# Antibody edits against a nuclear transport factor 2 family protein

The target, from Gammaproteobacteria, with residues written unprefixed: MNDSKKLEHFLHVQVEHWNKGDKEGFLGCYRDIAENGLDIEYVGYPKADPWVTLNAMWDQEREKIRIDILAAIVSGNEAACHHRNNRTTGEPATHTIELYKFENGHLSARYFIGR

The starting antibody Fv, its heavy (H:) and light (L:) chains each numbered sequentially: VH: QVQLQQSGADLVRPGASVKLSCTASGFTMFLFSIHWVKQRPEQGLEWIGRIDQLYGDIKYAPKFQDKATLTADTSSNTAYLQLSSLTSEDTAVYYCGRATKNGSWGQGTTLTVSS VL: DIVMTQSQKLMSTSVGDRVSITCKASQIVRHFVAWYQQKPGQSPKPLIYLASRRQTGVPDRFTGSGSGTDFTLTINNVQSDDLADYFCLQDFSSPYTFGAGTKLELK

Computed backbone of the complex, before any changes:
């Protein structure tokens, strides 16, 4: 599977596992694609350990958020996604724009969180 | 270990303002919502509000909307509770906390408002 | 506001007993309930999150159950160290609200 196909597969499968409540499947998607490294950045904040970040995201938000992918565009080894995070508590949905770059087994993700 | 260290006890006069601090060690604070709770013997535990740095989301209980201001400083891994126009009703122990998995509360800050 | 009612303010027990502390929400809160233990002069200690999940380091004799509006913290084989105040919290809907607490004491 080439990098573009791997990236496209990852974008959808990670959300599938999130919505199913499958933590090991969710983390596994990142382990599988990011063989040579993973970076995750919330734009405007310092980078933290990516696995700490993913676990915090799950532990804080999984039970409260169900994700719809509103758009996912892959171009070569890069992608942009628009997620609507529906809140199970009845609060208004939040939105994120996620930018991905995948090269040589390294995945970089940058998250823009709508306020 | 996940720890929250709060500022020491404070004695203040009515009408003043105070800023209580809560510093995280063993985890990156901006990845988590930080909650503040007031405790008085006869009134029990009262949730003041929460701050979520990533989402820019600050919620207050209605009774604290005009009393409390929640802020945080990413670089110092510290959250703050500012209380304004202090009265004897504000005499209490104030806790900061992190919720859900690996939840933790600070040791509490005793605030005494006395003329 | 969602009211969390702990109908028993005080419960007397003996070491070795099974105790069930109840908490009833005035509206559906699904499984968004936590339980806390507090001893005099100490901060609350988290015991249970998401109605039934034990915090790290909490003995398995503490179990949480319930969903919707009715929640229970069960302490099997009560020990003297378990004598404390116990509070439920709903974190489903803002403002988040605590129960008034249940004090567990020796007979």
């Amino acid at each position: 599977m080439n990098d573009s196909k791997k990236l496209e597969h990852f974008l959808h499968v990670q959300v599938e596992h999130w919505n199913k409540g499958d933590k090991e499947g969710f983390l596994g998607c990142y382990r599988d694609i990011a063989e040579n490294g993973l970076d995750i950045e919330y734009v405007g904040y310092p980078k933290a350990d990516p696995w700490v970040t993913l676990n915090a995201m799950w532990d804080q938000e999984r039970e409260k958020i169900r994700i719809d992918i509103l758009a996912a565009i892959v171009s070569g080894n890069e992608a942009a996604c628009h997620h609507r995070n529906n809140r199970t508590t009845g609060e208004p949905a939040t939105h994120t724009i996620e930018l991905y770059k995948f090269e040589n087994g390294h995945l970089s993700a940058r998250y823009f969180i709508g306020r | 270990q996940v720890q929250l260290q709060q500022s020491g006890a404070d004695l203040v006069r009515p009408g003043a303002s105070v800023k209580l601090s809560c510093t995280a060690s063993g985890f990156t604070m901006f990845l988590f919502s930080i909650h503040w709770v007031k405790q008085r013997p006869e009134q029990g535990l009262e949730w003041i509000g929460r701050i979520d740095q990533l989402y820019g989301d600050i919620k207050y209980a209605p009774k604290f909307q005009d009393k409390a201001t929640l802020t945080a400083d990413t670089s110092s891994n510290t959250a703050y509770l500012q209380l304004s126009s202090l009265t004897s009703e504000d005499t209490a122990v104030y806790y900061c906390g992190r919720a859900t998995k690996n939840g933790s509360w600070g040791q509490g800050t005793t605030l005494t408002v006395s003329s | 506001d969602i009211v969390m009612t702990q109908s028993q303010k005080l419960m007397s027990t003996s070491v070795g007993d099974r105790v069930s502390i109840t908490c009833k929400a005035s509206q559906i809160v699904r499984h968004f309930v936590a339980w806390y233990q507090q001893k005099p002069g100490q901060s609350p200690k988290p015991l249970i999150y998401l109605a039934s999940r034990r915090q790290t380091g909490v003995p398995d004799r503490f179990t949480g159950s319930g969903s919707g509006t009715d929640f229970t913290l069960t302490i099997n084989n009560v020990q003297s160290d378990d004598l404390a105040d116990y509070f439920c919290l709903q974190d489903f809907s803002s403002p988040y609200t605590f129960g008034a607490g249940t004090k567990l004491e020796l007979k």

All structures and binding effects here come from computation rather than experiment.

## H:F32L and H:L54V

Q: H:F32 rests against target A56 and Q60, while H:L54 meets Y42 and Y45 and hydrogen-bonds to R115 through the backbone. Could H:F32L with H:L54V tighten the predicted hold?

A: No, a far looser hold is predicted. The candidate has no reliable placement on the target. Both side chains shrink, probably leaving gaps, though either edit could be responsible.

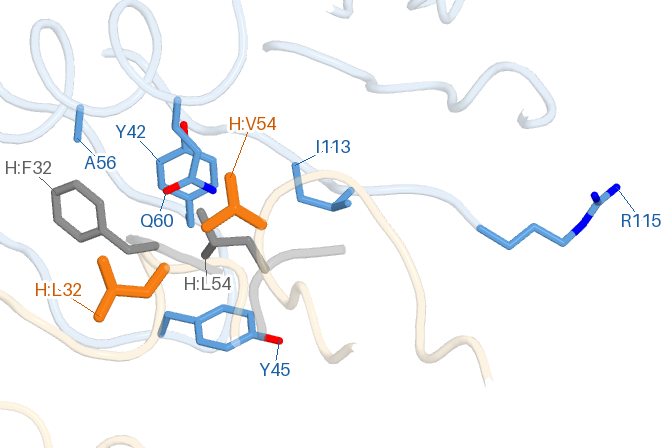
H:F32L and H:L54V near Y42, Y45, A56 and Q60, with old side chains gray, new ones orange and target residues blue. Throughout, dashed lines are the polar contacts of just the one model drawn; the text counts only contacts that most of the models share.

## H:F30Y and H:S33D

Q: H:F30 lies against Y45 and P46, and H:S33 has a backbone hydrogen bond to Q60. Is the H:F30Y, H:S33D candidate worth synthesizing for tighter binding?

A: Probably not; predicted binding looks unchanged. The tyrosine hydrogen-bonds to the P46 backbone. The aspartate keeps the Q60 bond but approaches negative E61, so gain and penalty may cancel.

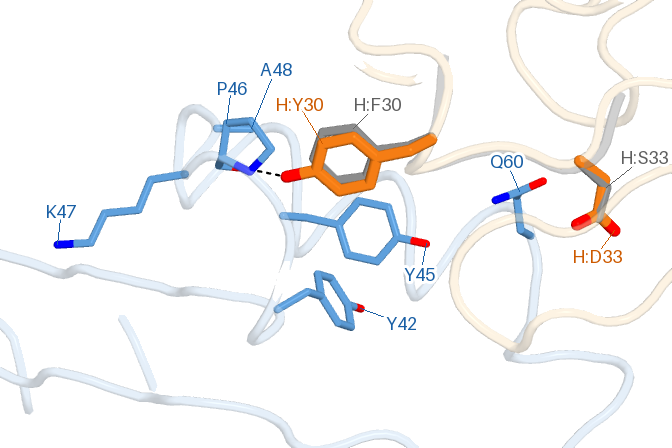
H:F30Y and H:S33D with Y45, P46 and Q60.

## H:L31S and L:R30Y

Q: H:L31 nestles among Y42, T53 and A56, and L:R30 hydrogen-bonds to T88. Evaluate H:L31S with L:R30Y: better binder, worse or equivalent?

A: A much worse binder, by prediction, with no dependable binding position. Small, polar serine probably cannot replace leucine's hydrophobic contact, although the light-chain edit may contribute.

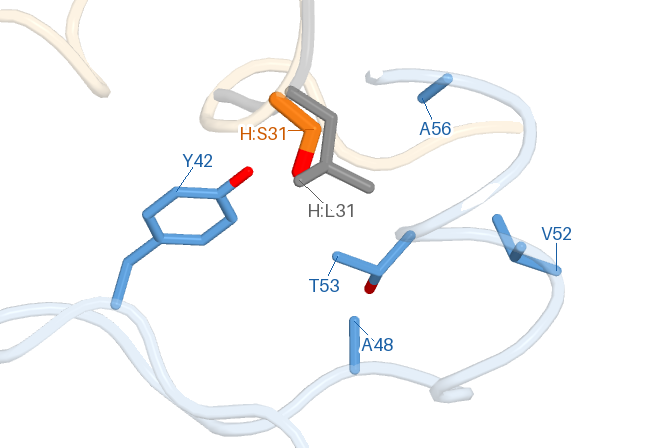
H:L31S, overlaid on the earlier design's pose, with Y42, T53 and A56.

## H:L31R and H:Y55P

Q: H:L31 touches Y42, T53 and A56, while H:Y55 leans on I113. Is predicted binding worse or better with H:L31R and H:Y55P?

A: Far worse, and the binding position is again uncertain. Arginine brings charge to a largely nonpolar patch, while proline removes an aromatic ring and constrains CDR-H2. Either could disrupt the fit.

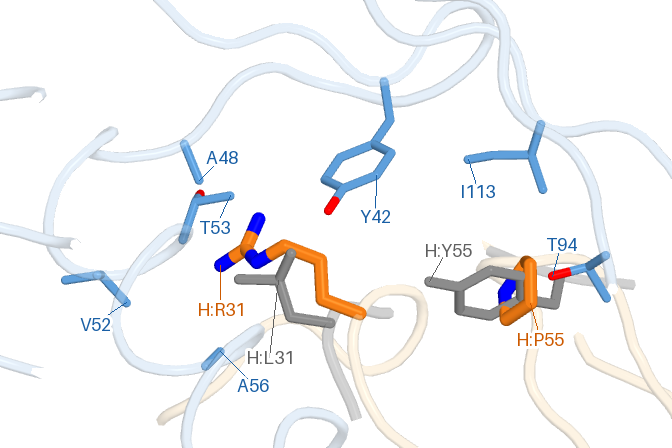
H:L31R and H:Y55P with Y42, T53, A56 and I113.

## H:G56S and L:L50M

Q: H:G56 grazes R115, and L:L50 sits against E63. Is the H:G56S, L:L50M candidate predicted to bind worse than the best design so far, still the starting antibody?

A: No, it is equivalent. Methionine keeps the E63 contact. Serine presses against R115, but H:L54 loses its bond to that residue, plausibly an even trade.

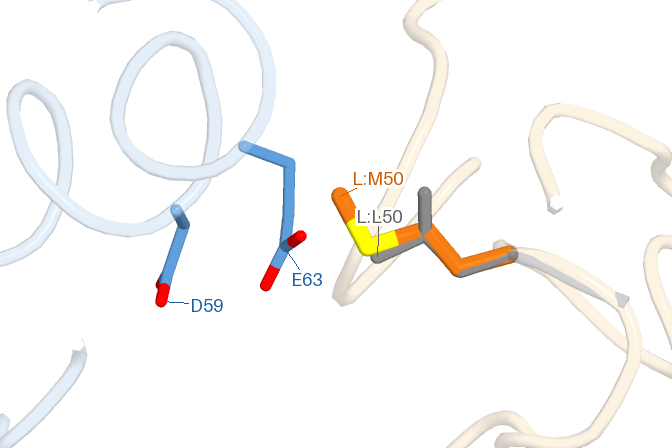
L:L50M beside D59 and E63.

## H:F30H, H:D52P and L:H31S

Q: H:F30 covers Y45 and P46, H:D52 sits near like-charged E61, and L:H31 hydrogen-bonds to E63. Could H:F30H, H:D52P and L:H31S give a tighter hold?

A: No, the computed hold is looser. Histidine keeps both contacts, but neither proline nor serine engages the target steadily. H:L31 leaves Y42, and backbone bonds to Q60 and Y45 disappear. These losses seem to outweigh the relieved repulsion and a new H:Q53 bond to E61.

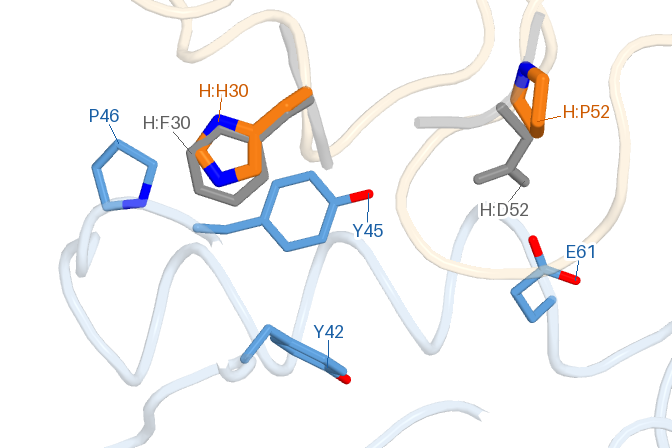
H:F30H and H:D52P with Y45, P46 and E61.

## H:D52Y and H:Y55R

Q: In CDR-H2, H:D52 faces the negative charge of E61, and H:Y55 contacts I113. Is the H:D52Y, H:Y55R candidate worth synthesizing for tighter binding?

A: Yes, likely worth it: predicted binding improves, and both edits carry forward. Tyrosine hydrogen-bonds to E61, while arginine forms a salt bridge with it and still reaches I113. Turning repulsion into attraction probably outweighs the loss of H:L54's bond to R115.

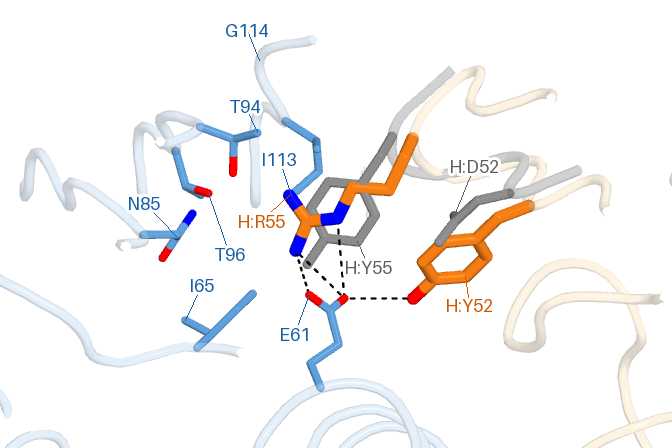
H:D52Y and H:Y55R with E61, T96 and I113.

## H:F32Y, H:K101S and L:S93L

Q: H:F32 contacts A56 and Q60, H:K101 lies against D59 but near positive K23, and L:S93 has no lasting contact. Evaluate H:F32Y, H:K101S and L:S93L: better binder, worse or equivalent?

A: A better predicted binder, so all three are kept. Tyrosine preserves the ring's contacts, and leucine brushes T89. H:S101 hydrogen-bonds to D59 through side chain and backbone, and H:T100 adds another bond. This CDR-H3 network, free of the K23 repulsion, may explain the gain.

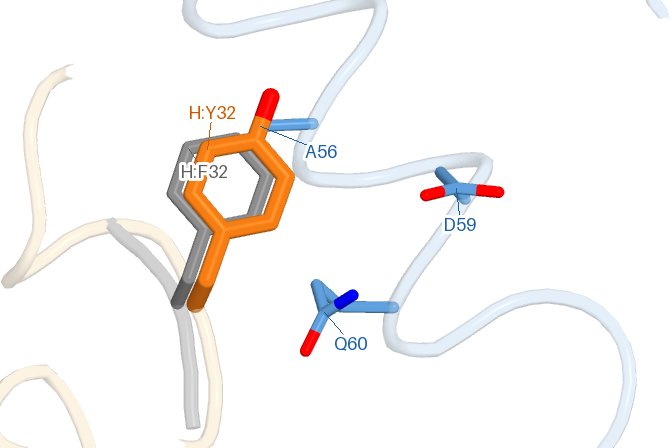
H:F32Y with A56, D59 and Q60.

## H:T28L and H:G56Q

Q: H:T28 makes no consistent contact, and H:G56 only skims R115. Is predicted binding worse or better with H:T28L and H:G56Q?

A: Better, and both join the best design so far. Their own contacts hardly explain it: leucine just reaches A48, and glutamine holds nothing steadily. The effect may be indirect, since H:Y32 gains contact with D59, and H:S33 and H:Y52 with Q60, although H:Q53 stops lying against Y45.

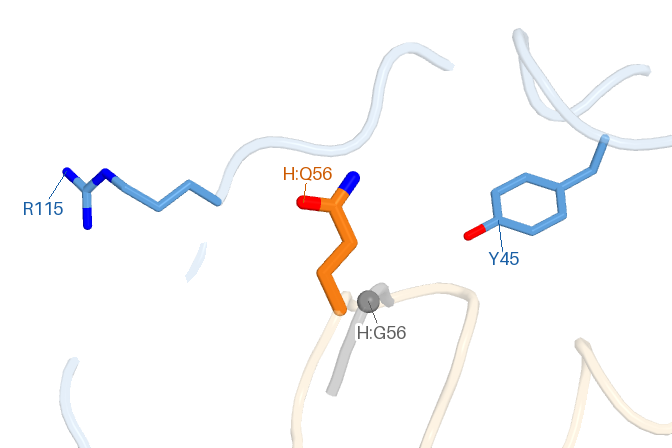
H:G56Q near Y45 and R115.

## H:R55W and L:D91F

Q: H:R55 pairs with E61, hydrogen-bonds to T96 and touches I113. L:D91 has a backbone bond to K64. Is the H:R55W, L:D91F candidate predicted to bind worse than the best design so far?

A: Yes, it is worse. The rings rest on I113 and K64 respectively, but those polar bonds vanish, and H:L31 slips from Y42 and A56. Bulk seems a poor substitute for charge and hydrogen bonding here.

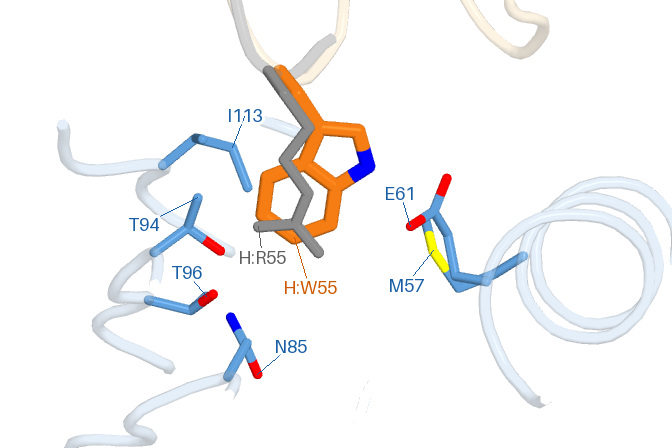
H:R55W with E61, T96 and I113.

## H:Y52D and H:T100S

Q: H:Y52 touches Q60 and hydrogen-bonds to E61, while H:T100 bonds to D59. Could H:Y52D with H:T100S give a tighter hold?

A: No, the modelled hold stays similar. Aspartate again sits near E61, and serine only grazes D59 and Q60. H:R55 gains contact with E61 and may compensate, hinting that arginine mattered more than tyrosine in their joint gain.

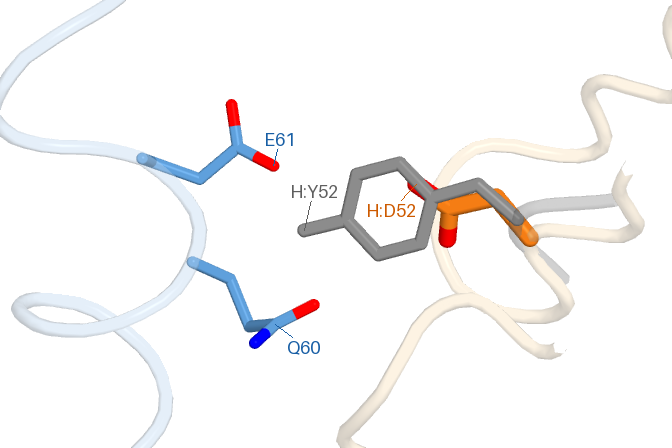
H:Y52D with Q60 and E61.

## H:R98T, L:L50M and L:F92P

Q: H:R98 forms a salt bridge with D59, L:L50 contacts E63, and L:F92 lightly touches T88 and T89. Is the H:R98T, L:L50M, L:F92P candidate worth synthesizing for tighter binding?

A: No, it is predicted to bind far worse. Threonine and proline have no steady partners, and contacts with D59 and Q60 thin out. Methionine keeps E63 and was tolerated earlier, so suspicion falls on the lost salt bridge or a CDR-L3 distorted by proline.

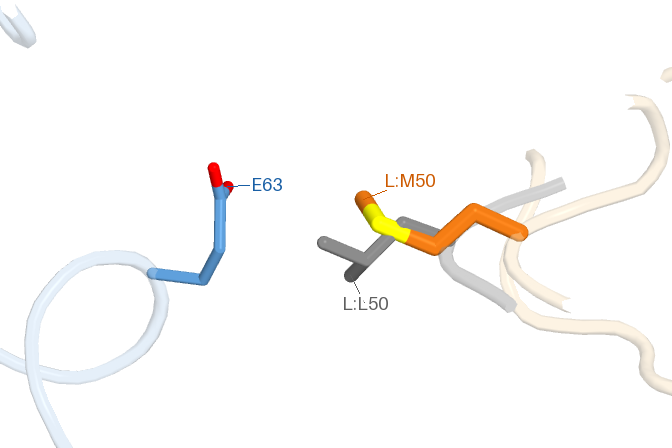
L:L50M beside E63.

## H:S101K and L:F32Y

Q: H:S101 hydrogen-bonds to D59, and L:F32 lies against E63 and K64. Evaluate H:S101K with L:F32Y: better binder, worse or equivalent?

A: A worse predicted binder. Tyrosine adds bonds to T88 and the E63 backbone, but lysine gives up serine's D59 bonds and restores the repulsion with K23. That fits the idea that serine helped earlier, without isolating it.

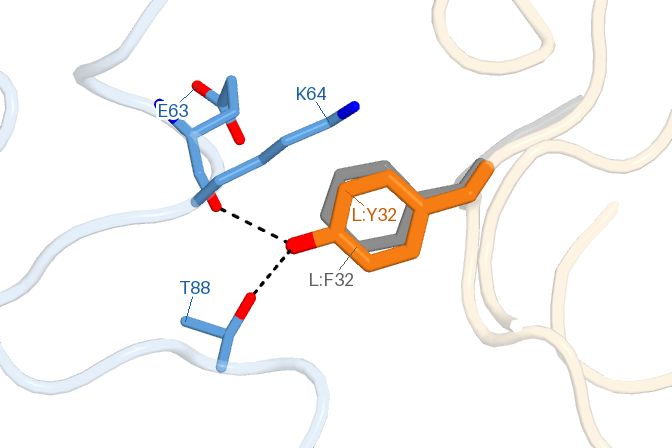
L:F32Y with E63, K64 and T88.

## H:Y32F, H:R50K and L:Y96N

Q: H:Y32 spans A56, D59 and Q60, H:R50 sits near positive R87, and L:Y96 brushes K64. Is predicted binding worse or better with H:Y32F, H:R50K and L:Y96N?

A: Neither; it is about unchanged. Phenylalanine keeps the same contacts, suggesting the ring matters more than its hydroxyl. Lysine swaps one positive neighbor for another, K64, asparagine makes no lasting contact, and H:R55 loses its T96 bond.

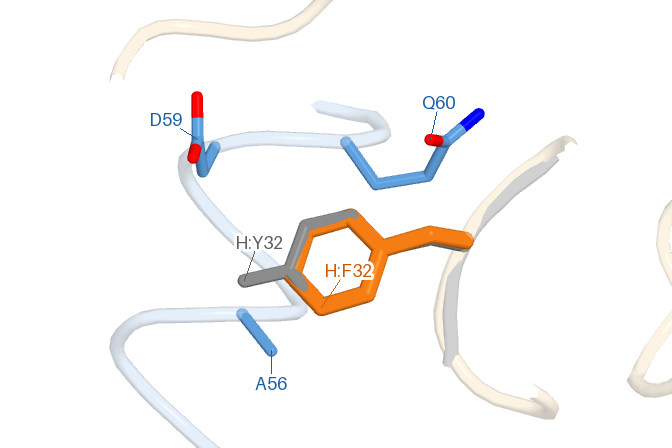
H:Y32F with A56, D59 and Q60.

## H:L28D and H:R55P

Q: H:L28 grazes A48, while H:R55 engages E61, T96 and I113. Is the H:L28D, H:R55P candidate predicted to bind worse than the best design so far?

A: Yes, it is worse. Aspartate still grazes A48, but proline retains only I113, and the bridge from H:R98 to D59 also breaks. Losing these charge pairs is the likely cost.

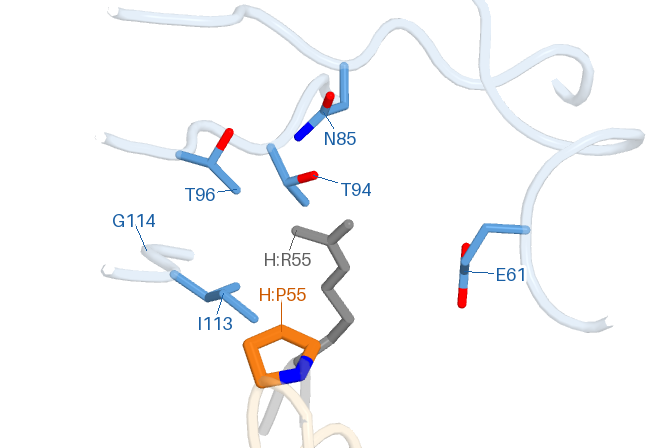
H:R55P with E61, T96 and I113.

## H:Y32R and H:R55K

Q: H:Y32 rests on A56, D59 and Q60, and H:R55 links E61, T96 and I113. Could H:Y32R with H:R55K give a tighter hold?

A: No, a looser hold is expected. H:R32 pairs with D59 but leaves Q60, while H:R98 loses its own D59 bridge and H:D57 its bridge to R87. Lysine keeps only I113, suggesting that position 55 needs arginine's reach and hydrogen-bonding shape as well as its charge.

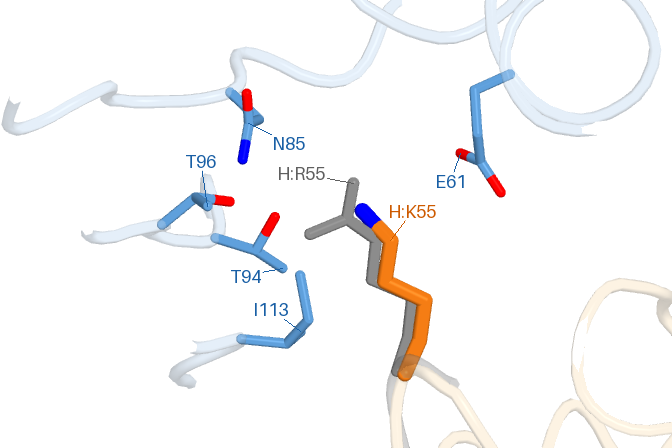
H:R55K with E61, T96 and I113.

## The overall best design

The best design carries H:T28L, H:F32Y, H:D52Y, H:Y55R, H:G56Q, H:K101S and L:S93L. It is predicted to bind far better than the start, with a confidently modelled interface.

Its sequence: VH: QVQLQQSGADLVRPGASVKLSCTASGFLMFLYSIHWVKQRPEQGLEWIGRIYQLRQDIKYAPKFQDKATLTADTSSNTAYLQLSSLTSEDTAVYYCGRATSNGSWGQGTTLTVSS VL: DIVMTQSQKLMSTSVGDRVSITCKASQIVRHFVAWYQQKPGQSPKPLIYLASRRQTGVPDRFTGSGSGTDFTLTINNVQSDDLADYFCLQDFLSPYTFGAGTKLELK

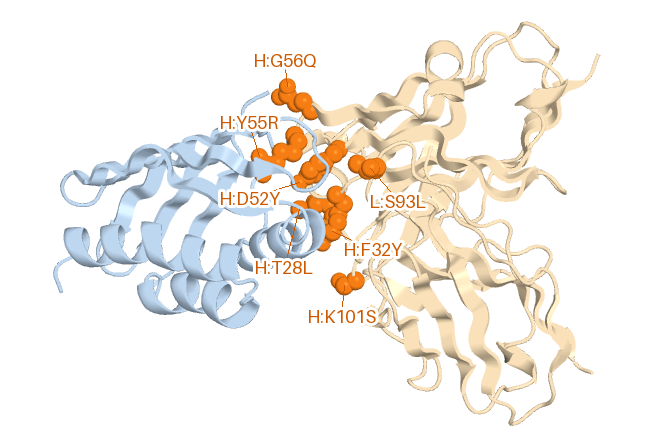
The final complex, with the target pale blue, the binder pale orange and side chains that differ from the start as orange spheres.

## What this target wants

Every candidate combines edits, so preferences at single positions are inferences. The predictions favor hydrophobic side chains at H:F30, H:L31 and H:L54, covering target Y42, Y45, P46, A56 and I113, with an aromatic ring at H:32 against the helix bearing A56, D59 and Q60.

They also favor complementary partners for the target's acids. E61 suits arginine at H:55, with tyrosine at H:52 apparently less essential. D59 suits H:R98 and small hydroxyl side chains at H:100 and H:101. E63 is held by L:H31 and L:R53, while H:D57 and H:K59 pair with R87 and E91.

The predictions argue against shrinking or charging the hydrophobic anchors, replacing H:R55 even with lysine, and placing lysine at H:101 near K23. Every candidate that introduces a proline into a binding loop also fares worse.